Researcher: The binder covers a surface of MshI, an MSHA biogenesis protein from Alteromonadaceae, where strands lie beside a helix, and it also reaches the target's N-terminal helix.

The target sequence is: MAFWEKITNRFAKSSAFFAVGIEFGQQALLISVITRQQNRLQWLLQQRLGIDNWQQSLAKWVKQHHAADTPCHVVFSTNRYQLMQVDRPAVEEQELVQALRWSAKELLSSNEEMAVDYFDLPAQPTGSNKVNLVAVPMTLVKEVSEGIIHADLDLQSIGIEELSQCDLLEPTDQAQITLLQEPGEEVCLSIIRQQKLYFSRRLKGYEQLSTYGLEQIQQGIAETLSLEIQRSMDYFESQLRQAPAKQLLICIDTPFLDELSQTLGQMLMLETHLLETNIDKAEGLRISPDTITSLSAALRQRNGAVA

The starting minibinder, 69 residues long, is: MEFRELVRFIRALFSLARFLLEYVGPDPEDAIDSIRRIVEAISGSLDSEEKMYAELALLYLERRLRRRR

Backbone model:
Amino acid sequence: MAFWEKITNRFAKSSAFFAVGIEFGQQALLISVITRQQNRLQWLLQQRLGIDNWQQSLAKWVKQHHAADTPCHVVFSTNRYQLMQVDRPAVEEQELVQALRWSAKELLSSNEEMAVDYFDLPAQPTGSNKVNLVAVPMTLVKEVSEGIIHADLDLQSIGIEELSQCDLLEPTDQAQITLLQEPGEEVCLSIIRQQKLYFSRRLKGYEQLSTYGLEQIQQGIAETLSLEIQRSMDYFESQLRQAPAKQLLICIDTPFLDELSQTLGQMLMLETHLLETNIDKAEGLRISPDTITSLSAALRQRNGAVA
Amino acid sequence: MEFRELVRFIRALFSLARFLLEYVGPDPEDAIDSIRRIVEAISGSLDSEEKMYAELALLYLERRLRRRR
């Protein structure tokens, strides 16, 4: 072990769990805990806490479960941030974040100060030079960070829903298309390869999918979704100049998920599966629209705290 | 996405704390006080977002170092 790693470990403290993932949703904190059992990761439990007085609720939860010092990864639900592609400012790298803060202020026309970050596109659309800009109210970043630190969790990262899928999926040479939907929200269509987000789009008109019957799912919904997916695949191939995606993975808020999966696979001629991961799951836990994001946040720990 | 400036401040303050504990002595409060003074000295050159990240990093450091027994 290098000398500096030994010194850094003096400040690290062992914890009972491998990782805690927390999604800050509209009405709740959703928490997933991963433990290590016999050198294997296991999704140990999932917990919902109310959003009101969440700081006290979280601190109490941490004490009750002896979770202090657990590495913690946070993901904001989509209503808490804005994600947009903007032209990359023609400035030096060290000035890029400041230039993007100015761009965000003009684009958002907000009275609220915004914390700004960015991530590169893995492939540029033809004839462009863009970056992905993320903006979150500074007060929200401060409130959440302070609450996590005061709960004695080891805050490692704060992320967004679109990127969390990249931490769930294994790296692959071939692109995968995902459809992910939080209950009552838009469907998020993404194209991911080698754990990088190549494409992401929010699809409107699907917020009430959980209320539709099988016939509506198989005939109306599947058809419109397949058109959106085909358009996205065409863009990915022609504008991003990438090889075709090979798989469609879904996690959508419908009791007819299996039937929707089969229908989309037939319409698109794609291998279609439910979104899953290869870690062990404690009894009663399953991946669903309610659980997938907090689980994905926790799984970021296995991929490193810095991306 | 990690809001990379927060992570950079945290790593910088931990690196400085490690140095101070090695060369000044094992009292974490002395290291915390020295780092606080450094953050205060540079705060005038930080914008509002950078000030927030520096303050969060200091809070993180203080919580981690003070909880040692």
């Amino acid at each position: 072990m290098a000398f500096w790693e030994k010194i850094t470990n003096r400040f690290a403290k062992s914890s009972a769990f491998f990782a805690v993932g927390i999604e800050f949703g509209q009405q709740a904190l959703l928490i997933s805990v991963i433990t290590r059992q016999q050198n294997r990761l296991q999704w140990l439990l999932q917990q919902r806490l109310g959003i009101d007085n969440w700081q006290q609720s979280l601190a109490k939860w941490v004490k009750q479960h002896h979770a202090a010092d657990t590495p913690c990864h946070v993901v904001f639900s989509t209503n808490r941030y804005q994600l947009m592609q903007v032209d990359r400012p023609a400035v030096e790298e060290q000035e890029l974040v400041q230039a993007l803060r100015w761009s965000a202020k003009e684009l958002l026309s907000s009275n609220e100060e915004m914390a700004v970050d960015y991530f590169d596109l893995p492939a540029q659309p033809t004839g462009s030079n863009k970056v992905n800009l993320v903006a979150v109210p500074m007060t929200l970043v401060k409130e959440v960070s302070e609450g996590i630190i005061h709960a004695d969790l080891d805050l490692q990262s704060i992320g967004i829903e679109e990127l969390s899928q990249c931490d769930l999926l294994e790296p692959t040479d071939q692109a995968q298309i995902t459809l992910l939907q939080e209950p009552g929200e838009e469907v998020c269509l993404s194209i991911i390869r080698q754990q990088k987000l190549y494409f992401s789009r929010r699809l409107k008109g699907y917020e009430q999918l959980s209320t539709y019957g099988l016939e509506q799912i198989q005939q109306g919904i599947a058809e419109t979704l397949s058109l959106e997916i085909q358009r996205s695949m065409d863009y990915f191939e022609s504008q991003l100049r990438q090889a075709p995606a090979k798989q469609l993975l879904i996690c959508i808020d419908t009791p007819f998920l299996d039937e929707l999966s089969q229908t989309l696979g037939q319409m698109l001629m794609l291998e279609t599966h439910l979104l899953e991961t290869n870690i062990d799951k404690a009894e009663g836990l399953r991946i669903s629209p309610d659980t997938i994001t907090s689980l994905s946040a926790a799984l970021r720990q296995r991929n490193g705290a810095v991306a | 996405m990690e809001f990379r400036e927060l992570v950079r401040f945290i790593r910088a303050l931990f690196s400085l704390a490690r140095f101070l504990l090695e060369y000044v002595g094992p009292d974490p409060e002395d290291a915390i006080d020295s780092i606080r003074r450094i953050v205060e000295a540079i705060s005038g050159s930080l914008d509002s977002e950078e000030k927030m990240y520096a303050e969060l990093a200091l809070l993180y450091l203080e919580r981690r170092l003070r909880r040692r027994r």

Modeller: Every structure here is computed, and each effect on binding is a judgement from a prediction model's scoring of the interface, not a measurement. Each design is made from the best so far, the template, and compared with it.

Researcher: What does M52E do in the binder's third helix?

Modeller: Computed binding goes down sharply. M52 rests against target M138, V141 and K142, whereas the glutamate design cannot be placed with confidence. A likely reason is the cost of burying a charge against a largely nonpolar patch. The template keeps methionine.

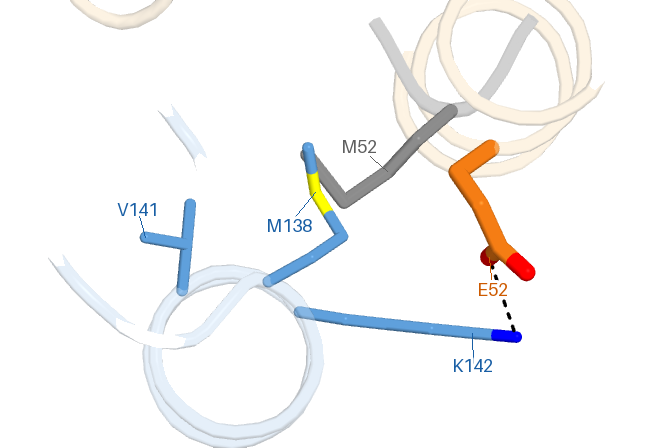
M52E beside target M138, V141 and K142, with the old side chain gray, the new one orange and target residues blue. Only one of the repeated predictions is pictured each time, with dashes for its possible hydrogen bonds; the text goes by what most predictions agree on, which may be fewer bonds.

Researcher: And M52W, at the same position?

Modeller: It ranks far lower, again without a reliable binding arrangement, so M52 stays. Tryptophan is hydrophobic, but also bulky and rigid. Taken with the glutamate result, this suggests that the site needs a nonpolar side chain slim or flexible enough to fit.

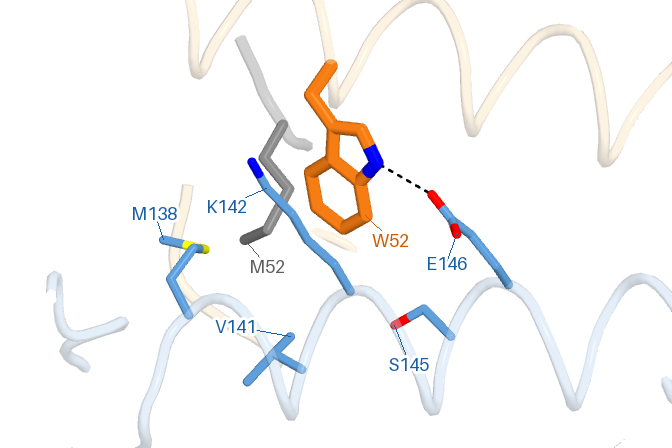
M52W with target M138, V141, K142, S145 and E146.

Researcher: How does F14M fare in the first helix?

Modeller: This design is predicted to bind more tightly and becomes the template. Both side chains lie against target F11, though flexible methionine may settle around the ring more easily. Elsewhere, binder E50 gains a salt bridge to target R101 and binder L56 reaches target E146, while binder M1 and R64 lose some packing.

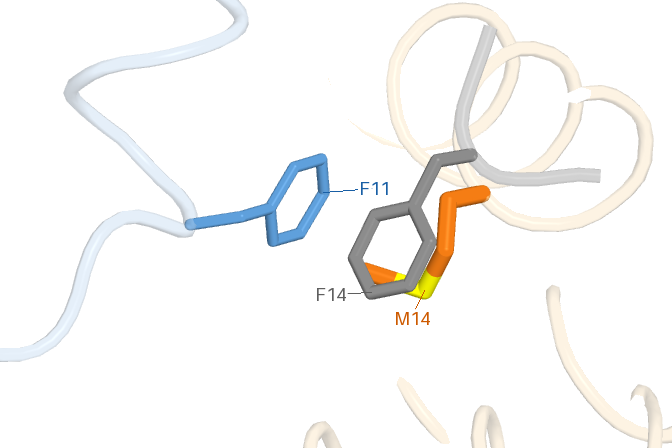
F14M next to target F11.

Researcher: What about F3T in the N-terminal loop, with E49L in the third helix?

Modeller: The modelled interaction gets weaker, and neither is kept. Binder F3 sits among target A115, D117, V136 and I158, with a backbone hydrogen bond to D117; threonine only grazes I158. Leucine preserves the packing of E49 but cannot make its salt bridge to target R101 or its hydrogen bond to the target V116 backbone. Either mutation could be responsible.

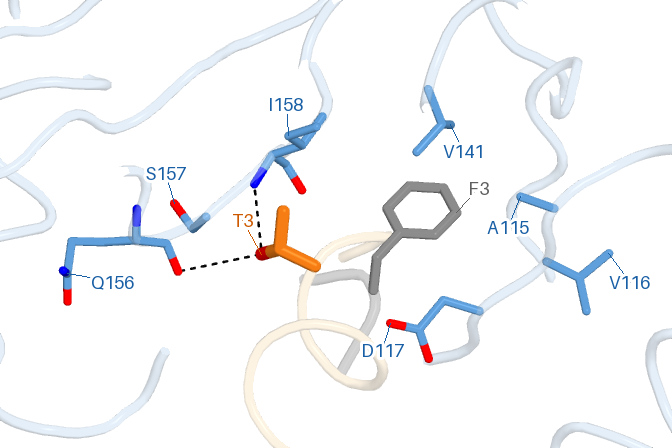
F3T near target A115, D117 and I158.

Researcher: Does R18L, in the first helix, change anything?

Modeller: It ranks about the same, so arginine stays. R18 lies along target I7, T8 and F11, while leucine meets K6, I7 and R10 on the same target helix. Binder M14 gains contact with target I7, but binder E22 loses its salt bridge to target R10, so the changes may cancel.

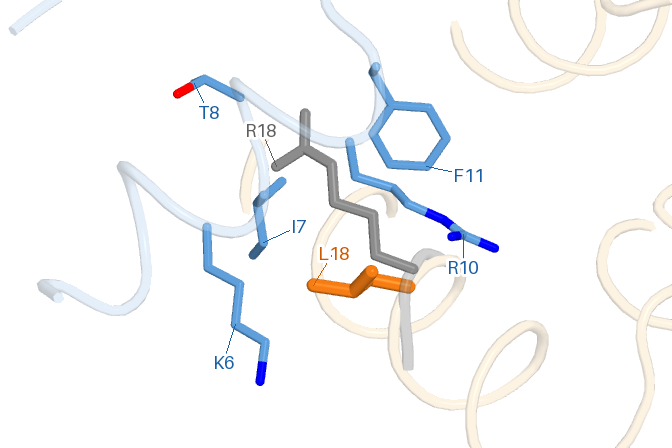
R18L alongside target K6, I7, T8, R10 and F11.

Researcher: And D47E, in the loop before the third helix?

Modeller: Computed binding holds level, and the template stands. Either acid pairs with target R101, so the extra length seems to add little. Binder R68 gains a hydrogen bond to the target R10 backbone, while losses include the salt bridge from binder R4 to target D117.

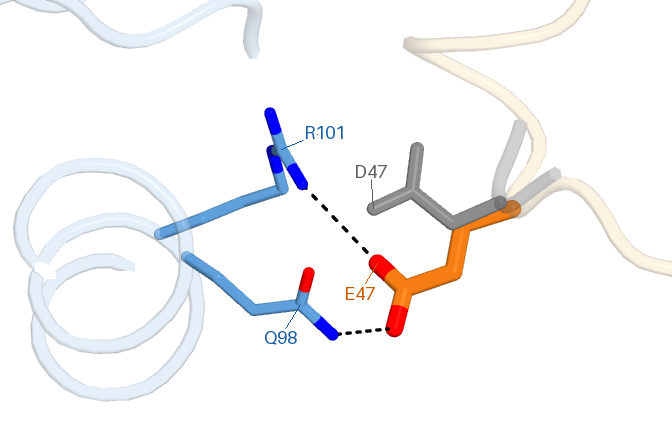
D47E with target Q98 and R101.

Researcher: What happens when R4E, in the first helix, is combined with M52F?

Modeller: The design is far inferior by the score and is dropped. Binder R4 forms a salt bridge with target D117 and a hydrogen bond to the target Y118 backbone, but the mutant has no dependable placement to compare. Glutamate could repel D117, and a rigid ring could fit poorly where M52 meets target M138 and V141. Their effects cannot be separated here.

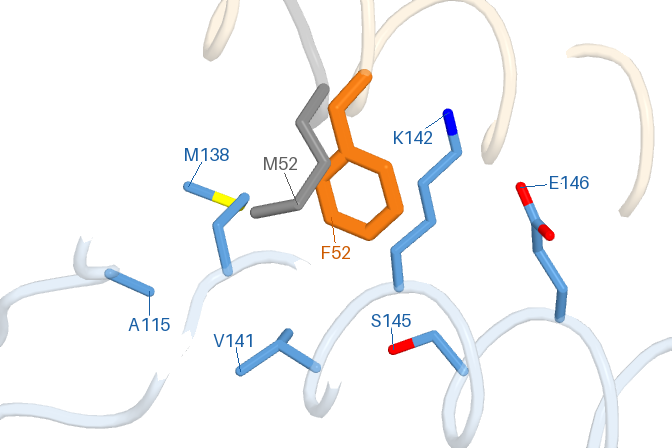
M52F among target M138, V141, K142 and S145.

Researcher: How about A17Q, in the first helix?

Modeller: It is predicted to bind more weakly, so alanine remains. Glutamine makes fuller contact with target F11, which alanine only brushes. However, binder R18, E50 and L56 lose contacts with target I7, R101 and E146, respectively. The larger side chain may nudge the binder out of position.

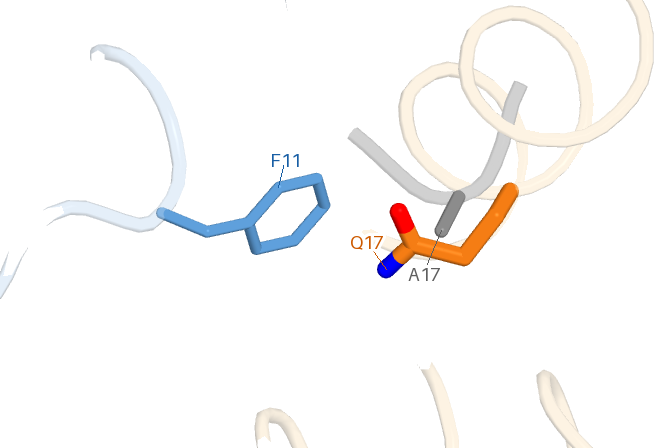
A17Q beside target F11.

Researcher: What do V7F and A12E do together in that helix?

Modeller: Computed binding goes up sharply, and both enter the template. V7 hardly reaches target Q156, whereas phenylalanine spreads across target L155, Q156, S157 and I158. Binder E22 also gains contact with target F3 and I7. Position 12 has no persistent target contact before or after, which makes the ring's added coverage a plausible explanation, but neither mutation is tested alone.

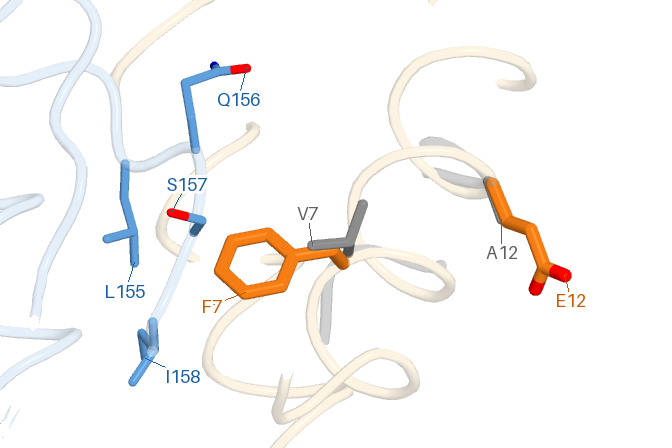
V7F and A12E, with target L155, Q156, S157 and I158.

Researcher: And E49Q, in the third helix?

Modeller: The modelled interaction is essentially unchanged, so the template keeps E49. Glutamine gives up the salt bridge to target R101 and the contact with target M138, yet still touches R101 and hydrogen-bonds to the target V116 backbone. The negative charge therefore looks dispensable.

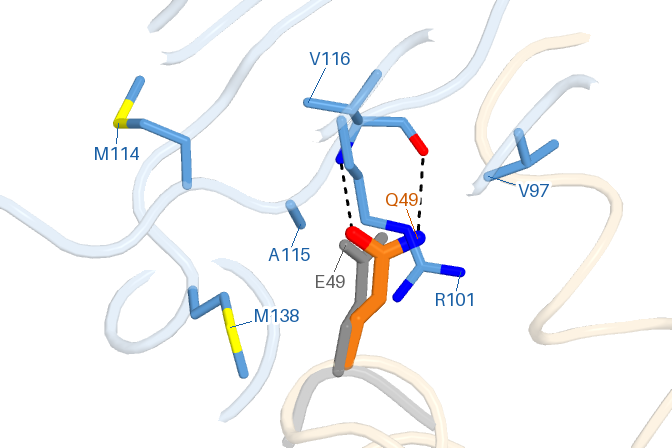
E49Q near target R101, A115, V116 and M138.

Researcher: What comes of R4Y with L56F, in the first and third helices?

Modeller: This design ranks far lower and is set aside. The binder shifts, and tyrosine lies by target F119, L163 and L197, away from arginine's partners D117 and Y118. Binder F3 also loses its backbone hydrogen bond to target D117. F56 adds target V141 and I149 to leucine's contacts, but new contacts apparently do not make up for the disturbed arrangement, whichever mutation causes it.

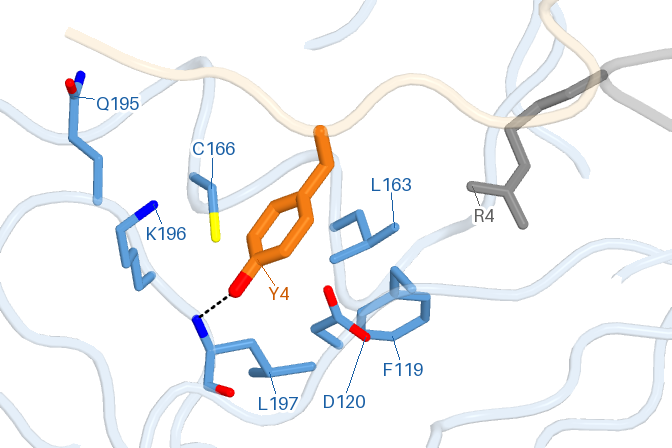
R4Y near target F119, L163, C166, K196 and L197, with the old binder laid onto the new pose.

Researcher: Suppose E2V, in the N-terminal loop, is paired with E49Q?

Modeller: The pair is superior by the score, and both are carried forward. Valine trades the salt bridge between binder E2 and target R300 for contact with target V134 and I158, plus a backbone-to-backbone hydrogen bond with I158. Valine favors extended backbones, which may suit lying beside a strand. Q49 hydrogen-bonds to target R101 and V116. Since E49Q alone makes little difference, the gain probably comes from E2V or the combination.

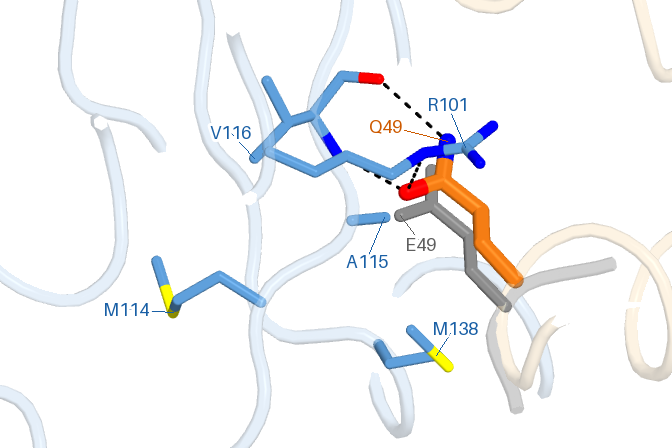
E49Q with target R101, M114, A115, V116 and M138.

Researcher: What about S15G in the first helix and R63N in the third?

Modeller: Predicted binding is about the same, and neither is adopted. Position 15 makes no lasting target contact either way. R63 forms a salt bridge with target D152 and a hydrogen bond to the target H150 backbone. Asparagine instead hydrogen-bonds to D152 and the target I149 backbone, which may be an adequate substitute.

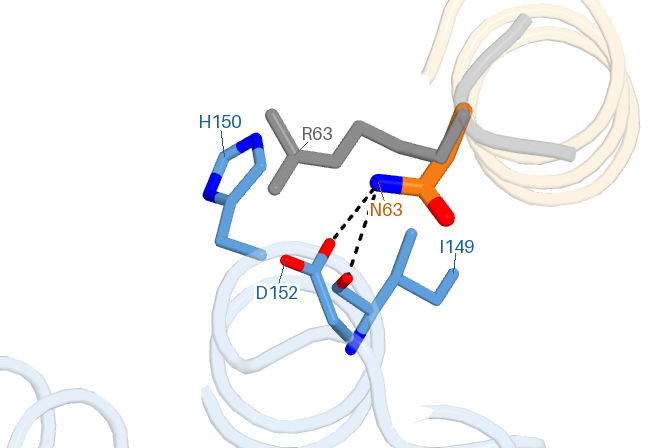
R63N beside target I149, H150 and D152.

Researcher: And E50D with L65M, both in the third helix?

Modeller: The design ranks level with the template, which stays. E50 only skims target Q98 and R101, while aspartate makes a hydrogen bond to the former and a salt bridge to the latter. Methionine keeps leucine's contact with target F11 but loses R10. New polar contacts may bring little because they replace interactions with water.

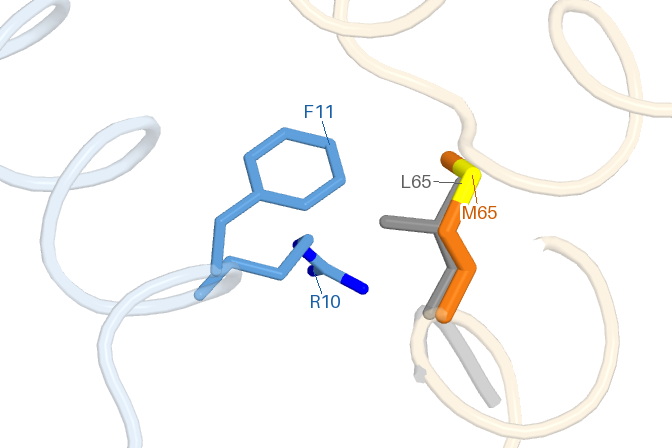
L65M next to target R10 and F11.

Researcher: How do E22R in the first helix and S48T in the third fare?

Modeller: They leave computed binding much as it is, and are not kept. E22 touches target W4 and I7, and arginine retains only W4. Threonine exchanges serine's hydrogen bond to target E113 for packing against E113 and M138, possibly an even trade.

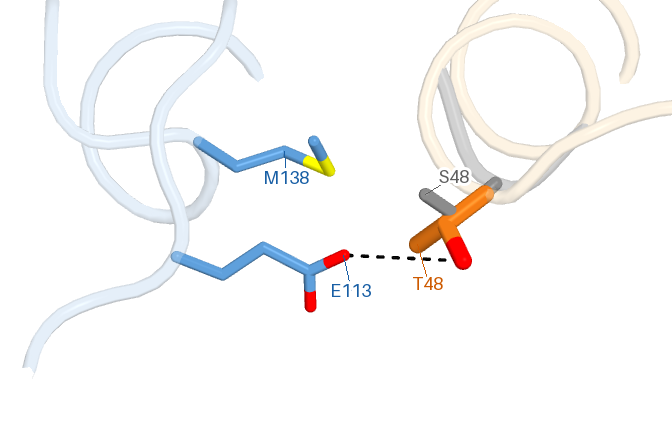
S48T with target E113 and M138.

Researcher: What of the loop mutations M1S and D47N?

Modeller: There is no clear change in rank, so the template stands. Serine replaces methionine's contact with target S157 with a hydrogen bond to target R300. Asparagine loses aspartate's salt bridge to target R101, but binder S48 gains a hydrogen bond to that arginine, which may compensate.

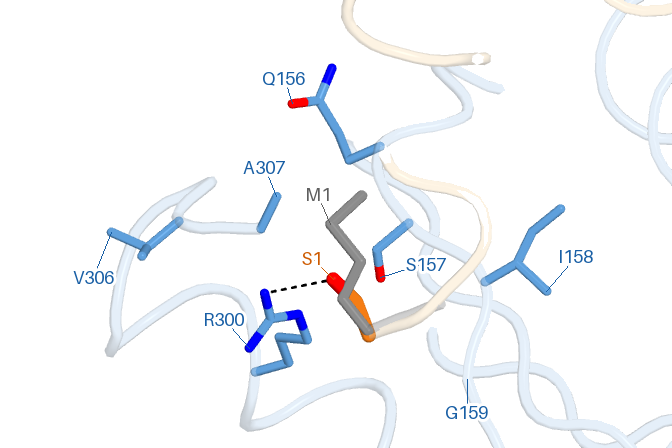
M1S near target S157 and R300.

Researcher: And M1Q together with Y60K, in the third helix?

Modeller: The modelled interaction gets weaker, and both are dropped. Glutamine leaves target S157 for a hydrogen bond to the target A307 backbone. Y60 rests on target I149 and D154, hydrogen-bonding to the latter. Lysine keeps the I149 contact and forms a salt bridge with D154, but binder R64 loses its own bridge there. Lysine may merely displace a neighbor while sacrificing the ring's packing, though M1Q could contribute.

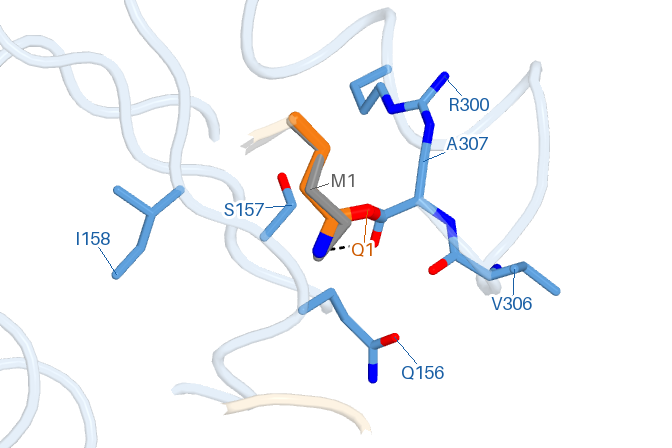
M1Q near target S157, R300, V306 and A307.

Researcher: Which design is best overall?

Modeller: The one carrying E2V, V7F, A12E, F14M and E49Q. It ranks far higher than the start, and its interface is predicted with confidence.

Its sequence is: MVFRELFRFIRELMSLARFLLEYVGPDPEDAIDSIRRIVEAISGSLDSQEKMYAELALLYLERRLRRRR

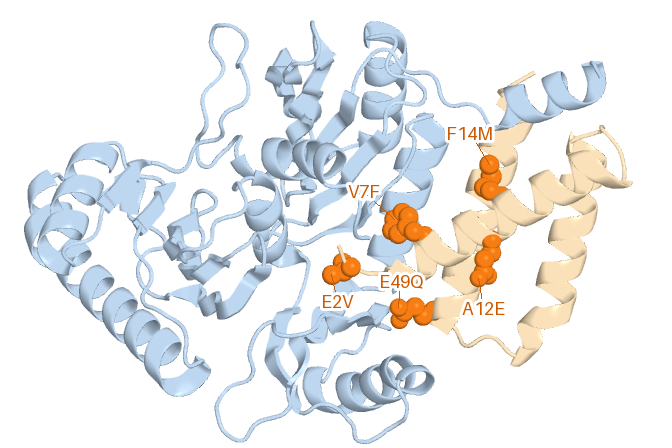
The final complex, with the target pale blue, the binder pale orange and side chains that differ from the start as orange spheres.

Researcher: So what does this target want from a binder?

Modeller: The predictions favor hydrophobic residues along the target's strands: binder V2, F3 and F7 around target I158, supported by backbone hydrogen bonds and by binder R4 pairing with target D117. Against target F11, they prefer flexible methionine to phenylalanine at binder position 14, and small alanine to glutamine at 17.

On the binder's third helix, M52 is the clearest requirement, with L56, L59 and Y60 continuing along the target helix. Position 49 appears to suit a polar side chain, charged or not, that can hydrogen-bond to the target V116 backbone. Polar positions 47, 48, 50 and 63 look more forgiving.

The predictions argue against an acid or a bulky ring at 52. They also disfavor shrinking binder F3 or replacing R4 or Y60, although that evidence comes from paired mutations. Added contacts seem to help only when the binder keeps its existing fit.